Interviewer: The target is a PTS EIIB type-1 domain-containing protein from Neiella: MNEQDINAMISQLGGKSNINSVMACATNRLRFTLEQDEELDVQALTKLPCVNAVMQPQTKVVHLLLNEDASPWAAKLIAQLDN

The starting nanobody, numbered sequentially, is: DVQLVESGGGLVQAGGSLRLSCAASGFTFRNYAEYWGRQAPGKGREWVSGIFSSTGTKAYASSVKGRFTISRDNAKNTLYLQMNNLKPEDTALYYCVKIRLGDGGQFIRRDSISYWGQGTQVTVSS

Designer: All structures and binding outcomes here are computed predictions, not measurements.

Interviewer: In the binder, Ile99 touches target Ile78 and Asp82, Gln106 target Ser21 and Met23, and Phe107 target Val22, Ile78, Leu81 and Asp82, while Arg110 salt-bridges target Glu35. Would Ile99Lys + Gln106Lys + Phe107Ser + Arg110Asn be a gain or a loss for binding?

Designer: A large predicted loss. No reliable pose emerges. Removing two hydrophobic side chains and a salt bridge may explain it, though their effects can't be separated.

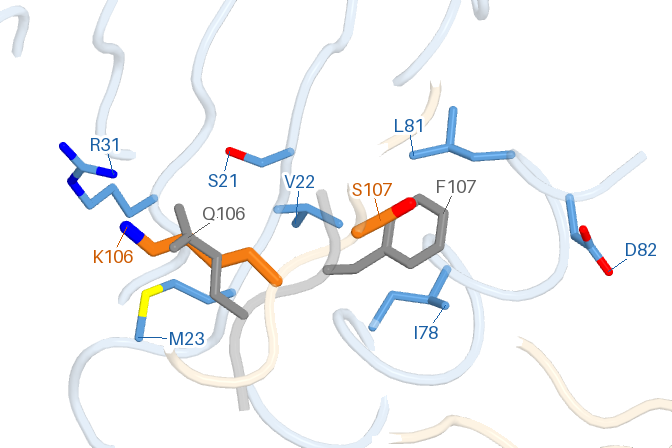
Phe107Ser and Gln106Lys, with old side chains gray, new ones orange and target residues, including Ser21, Val22 and Ile78, blue. Here and below, any dashes link polar atoms that lie close in one sampled model; only those that persist from model to model count as bonds in the text.

Interviewer: Binder Ile108 grazes target Asn20 and Ser21, and Ser114 hydrogen-bonds to target Asp82. Is Ile99Lys + Gln106Asn + Ile108Thr + Ser114Asn an upgrade?

Designer: No, a steep predicted downgrade, again without a dependable pose. Both variants put lysine near hydrophobic target Ile78, a plausible but unisolated cause.

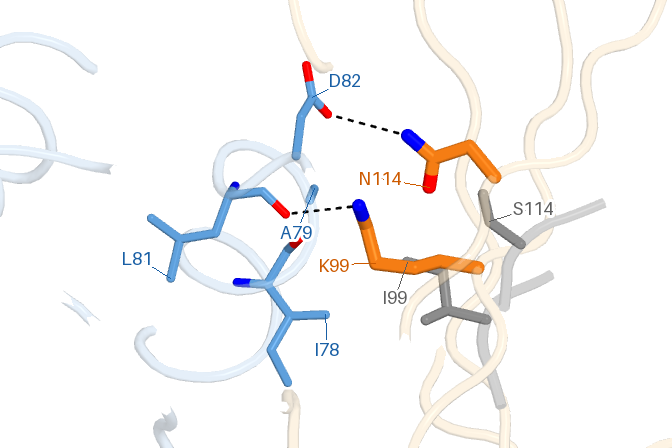
Ile99Lys and Ser114Asn near target Ile78 and Asp82.

Interviewer: Binder Thr57 rests on target Ser71 and Pro72, and Gly105 skims target Val22 and Ile78. I'm curious whether Thr57Arg + Gly105Arg + Arg110Lys + Ser114Arg holds the target more firmly.

Designer: No, far less firmly in the prediction, and its placement is uncertain. Three arginines replacing small residues may crowd the interface.

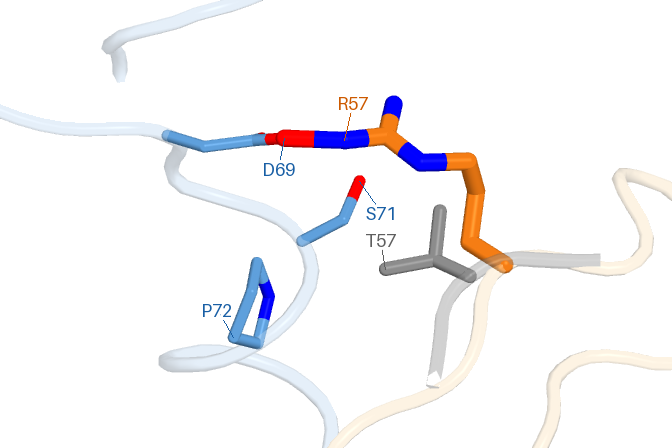
Thr57Arg beside target Asp69, Ser71 and Pro72.

Interviewer: Binder Arg109 hydrogen-bonds to target Ser17, Ile19 and Asn20. Is binding worse or better with Ile99Tyr + Gln106Asp + Arg109Leu + Arg110Gln?

Designer: Much worse, as modelled, with no trustworthy pose. Leucine cannot make arginine's side-chain hydrogen bonds, which may contribute.

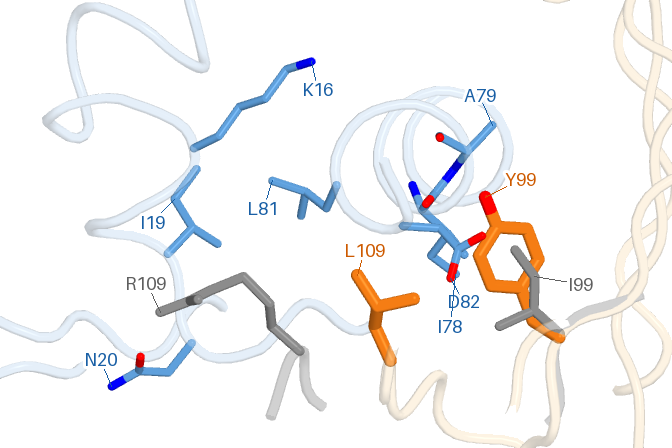
Arg109Leu and Ile99Tyr laid onto the earlier design's pose, near target Asn20, Ile78 and Asp82.

Interviewer: Binder Ala33, in CDR1, scarcely reaches target Ile78. Would Ala33Leu be a gain or a loss?

Designer: A large predicted gain, making this the current lead. Leu33 settles against target Ala75 and Ile78, probably filling hydrophobic space along the helix that alanine leaves empty. That apparently outweighs losing some contact with target Pro72 and Asn20.

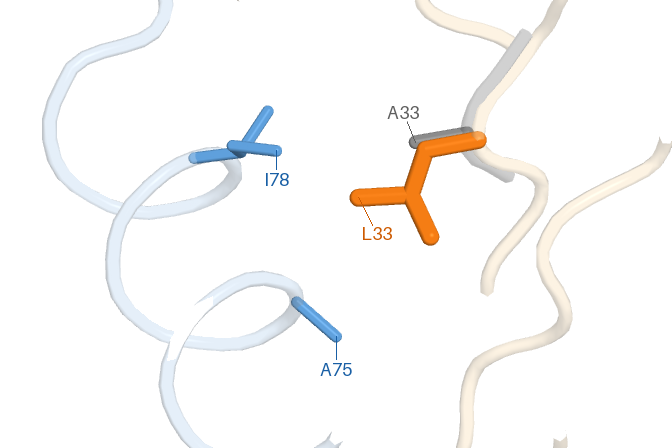
Ala33Leu beside target Ala75 and Ile78.

Interviewer: Binder Tyr35 touches target Ala79, and Ala59 target Pro72. Is Tyr35Ser + Ala59Val + Phe107Leu + Ser114Ala an upgrade over the current lead?

Designer: No, a major predicted downgrade. Val59 adds contact with target Ser71, but Ser35 has no steady partner, Leu107 misses target Asp82, and Ala114 loses the hydrogen bond to it. The smaller side chains probably leave the helix poorly covered.

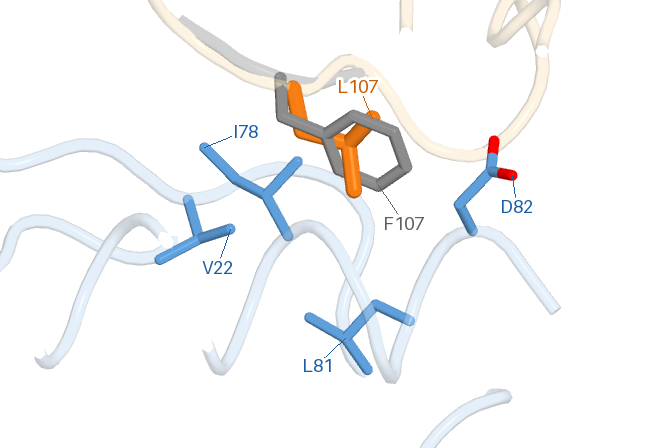
Phe107Leu among target Val22, Ile78, Leu81 and Asp82.

Interviewer: Binder Gly105, in CDR3, now brushes target Val22 and Met23. Does Gly105Leu leave the target bound more firmly?

Designer: No, far less firmly, by prediction. Leucine only grazes target Met23, while binder Gln106 and Arg109 lose hydrogen bonds to target Ser21 and Lys16, respectively. Glycine may permit a loop shape that bulkier residues disturb.

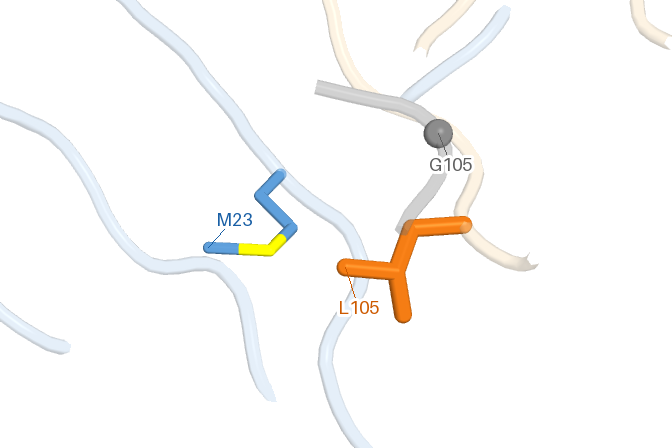
Gly105Leu beside target Met23.

Interviewer: Returning to the positions contacting target Ala79, Pro72, Val22 and Asp82, is binding worse or better with Tyr35Phe + Ala59Leu + Phe107Asn + Ser114Asn?

Designer: Much worse, as computed. No convincing pose remains to explain it, though polar asparagine seems ill suited to Phe107's largely hydrophobic site.

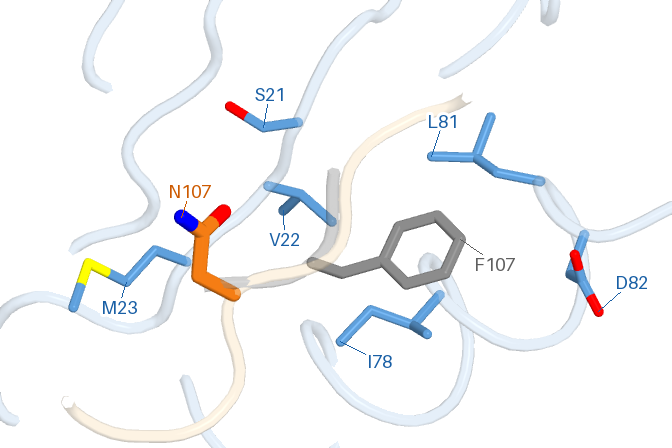
Phe107Asn near target Val22, Ile78 and Leu81.

Interviewer: Binder Leu33 and Leu101 both lean on target Ile78. Would Leu33His + Ala59Tyr + Leu101Asn + Gln106Val be a gain or a loss?

Designer: A heavy predicted loss, with the docking unresolved. Making both leucines polar may spoil the hydrophobic cover over target Ile78, and tyrosine may crowd target Pro72.

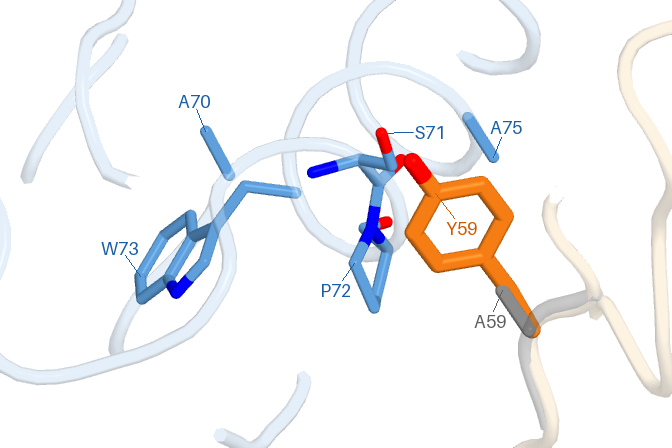
Ala59Tyr laid onto the earlier design's pose, near target Ser71, Pro72 and Ala75.

Interviewer: Tyr35Glu + Phe107Arg + Ile108Lys + Arg110Glu alters binder residues facing target Ala79, Val22, Asn20 and Glu35, respectively. Is it an upgrade?

Designer: No, a severe predicted downgrade. The binder docks differently, its new Glu35 salt-bridging target Arg29 and the other three finding no steady contact. The original site probably tolerates these charges poorly.

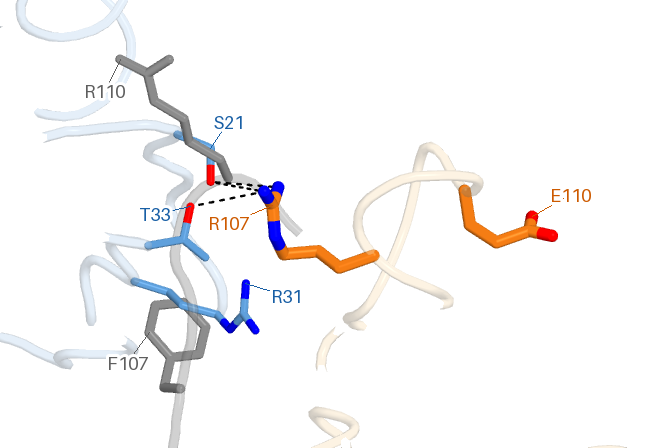
Phe107Arg and Arg110Glu, with the old binder laid onto the new pose, near target Ser21, Arg31 and Thr33.

Interviewer: Binder Phe52 covers target Ser71, Ala74, Ala75 and Ile78, while binder Asp111 has no steady partner. I'm curious whether Phe52Leu + Phe107Tyr + Ile108Thr + Asp111Glu holds the target more firmly.

Designer: Yes, more firmly in the prediction, so these join Ala33Leu in the current lead. Tyr107 keeps phenylalanine's contacts, while Thr108 and Glu111 make little or none. Leu52 touches only target Ser71, but binder Thr55 gains a hydrogen bond to that serine and Leu33 reaches target Ala79. Those gains may offset lost bonds to target Ser21 and Lys16, though no single change can take the credit.

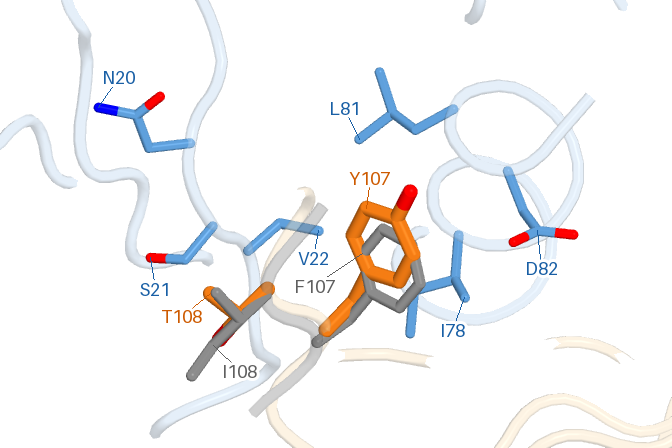
Phe107Tyr and Ile108Thr near target Asn20, Val22, Ile78 and Asp82.

Interviewer: Binder Tyr107 shares a backbone hydrogen bond with target Val22. Is binding worse or better with Leu52Ile + Tyr107Pro + Thr108Tyr + Ser114Ala?

Designer: Far worse, as modelled, with no credible pose. Proline lacks both an aromatic ring and a backbone NH, so it may disrupt packing and strand pairing together.

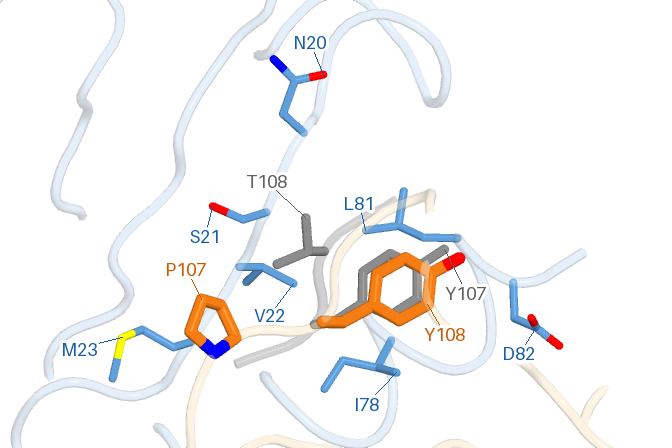
Tyr107Pro and Thr108Tyr near target Asn20, Ser21, Val22 and Ile78.

Interviewer: Binder Tyr107 also nestles against target Val22, Ile78, Leu81 and Asp82. Would Tyr107Ile alone be a gain or a loss?

Designer: A large predicted loss. Isoleucine keeps the backbone bond to target Val22 but stops packing against it, and bonds to target Ser71 and Asn83 disappear elsewhere. A ring probably spans the gap between strand and helix better.

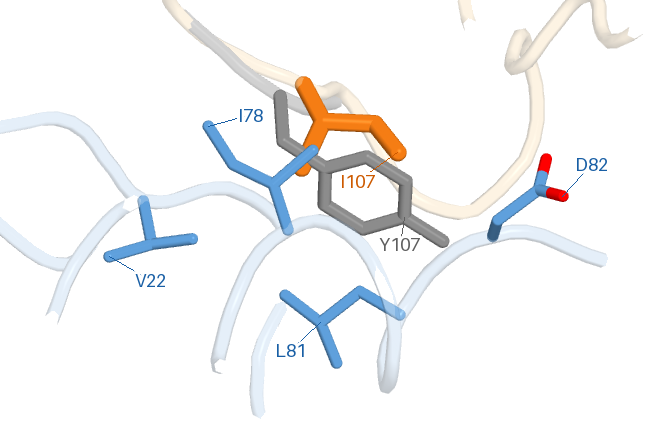
Tyr107Ile among target Val22, Ile78, Leu81 and Asp82.

Interviewer: Binder Tyr35 and Leu101 touch target Ala79 and Ile78, and binder Gly104 and Gly105 skim target Met23. Is Tyr35Phe + Leu101Phe + Gly104Glu + Gly105Val an upgrade?

Designer: No, a sharp predicted downgrade. Both phenylalanines keep those contacts, but Glu104 has no steady partner, Val105 only grazes target Met23, and bonds to target Ser71 and Asn83 vanish. Replacing the glycines may strain the loop.

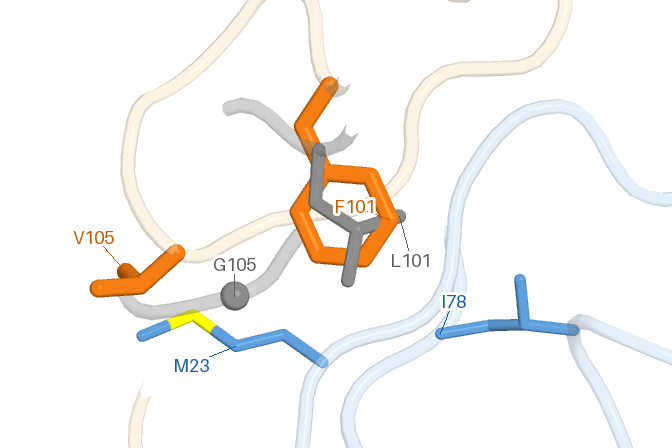
Leu101Phe and Gly105Val near target Met23 and Ile78.

Interviewer: Binder Thr55 bonds to target Ser71, and Arg109 now salt-bridges target Glu35 besides making its hydrogen bonds. Does Tyr35Leu + Thr55His + Ile99Asn + Arg109Met leave the target bound more firmly?

Designer: No, it's expected to bind far less firmly. Met109 keeps its backbone bond to target Asn20 but loses the other polar links, and His55 hardly reaches target Ser71. Asn99 bonds to target Asp82 but leaves Ile78. Several losses probably add up.

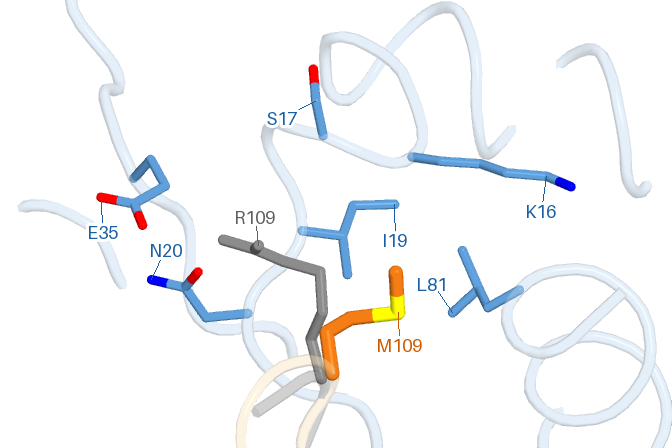
Arg109Met near target Ser17, Asn20, Glu35 and Leu81.

Interviewer: Binder Leu52, in CDR2, rests on target Ser71. Is binding worse or better with Leu52Ile alone?

Designer: Worse, by prediction. Isoleucine contacts target Ala75 instead, and binder Thr55 loses its hold on target Ser71. Branching closer to the backbone may shift this loop.

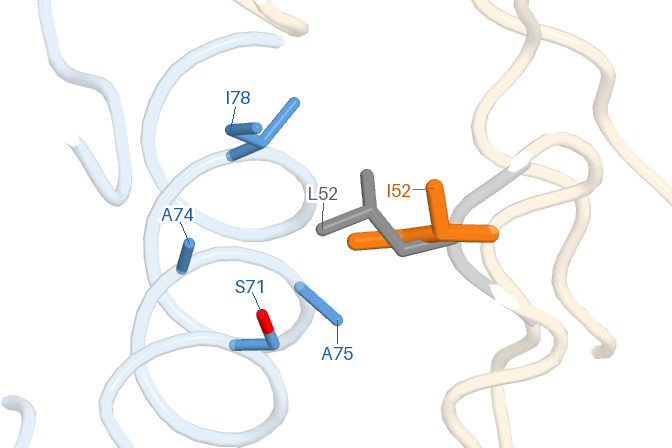
Leu52Ile near target Ser71 and Ala75.

Interviewer: Binder Tyr107 spans from target Val22 to the helix. Would Tyr107Met be a gain or a loss?

Designer: A large computed loss. Like isoleucine, methionine keeps the backbone bond and helix contacts but loses packing against target Val22. Hydrophobicity alone seems insufficient here.

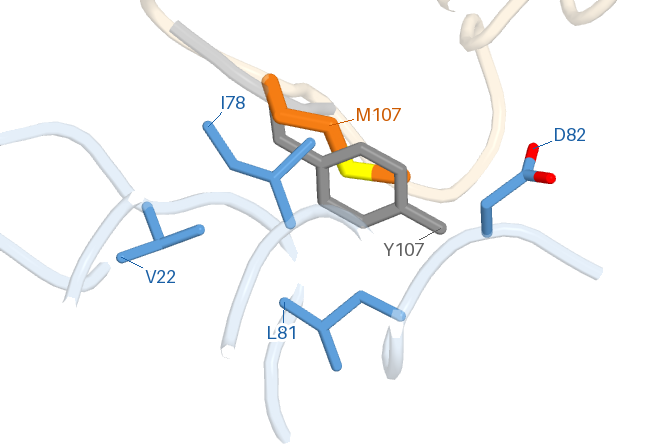
Tyr107Met among target Val22, Ile78, Leu81 and Asp82.

Interviewer: Leu52Val + Tyr107Phe + Thr108Lys + Arg109Lys alters residues facing target Ser71, Val22, Ser21 and Asn20, respectively. Is it an upgrade?

Designer: No, a big predicted downgrade. Phe107 keeps the ring's contacts, but Lys109 loses links to target Ile19 and Glu35, and binder Val52 and Thr55 both lose target Ser71. Lysine probably cannot reproduce arginine's several simultaneous bonds, though that change isn't isolated.

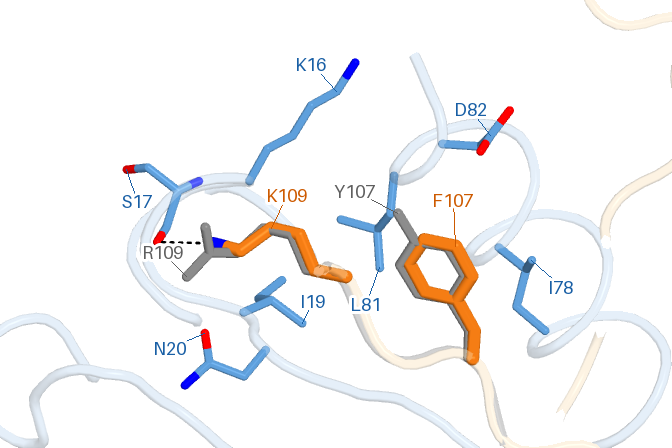
Tyr107Phe and Arg109Lys near target Ser17, Ile19, Asn20 and Ile78.

Interviewer: Which design comes out best overall?

Designer: The one carrying Ala33Leu + Phe52Leu + Phe107Tyr + Ile108Thr + Asp111Glu. It is predicted to bind far better than the start, with a confidently modelled interface: DVQLVESGGGLVQAGGSLRLSCAASGFTFRNYLEYWGRQAPGKGREWVSGILSSTGTKAYASSVKGRFTISRDNAKNTLYLQMNNLKPEDTALYYCVKIRLGDGGQYTRRESISYWGQGTQVTVSS

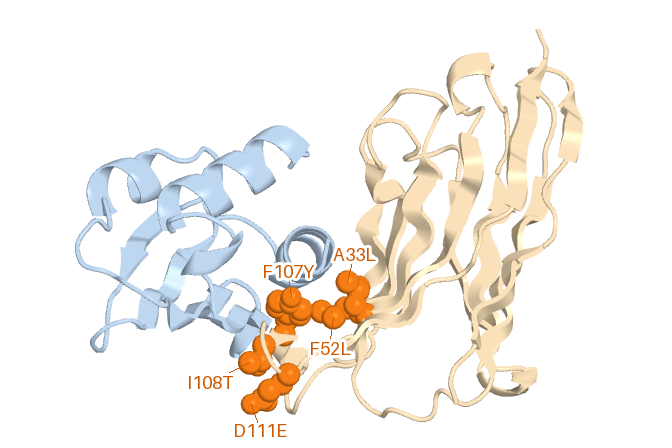
The final complex, with the target pale blue, the binder pale orange and side chains that differ from the start as orange spheres.

Interviewer: What does this target want from a binder?

Designer: The predictions favor hydrophobic cover over target Ala75, Ile78 and Ala79. Binder Leu33 has the clearest support, with Tyr35, Trp47, Ile99 and Leu101 also lining that helix. They also favor tyrosine or phenylalanine at binder position 107, bridging the helix and target Val22.

Around that core, they favor binder Arg109 bonding to target Ser17, Ile19, Asn20 and Glu35, and binder Ser114 bonding to target Asp82, although both are judged only through combined changes. Leucine is preferred to isoleucine at binder position 52, perhaps because it lets Thr55 reach target Ser71.

The predictions disfavor losing the ring at binder position 107, adding bulk at Gly105 and, less certainly, placing polar or charged side chains against target Ile78.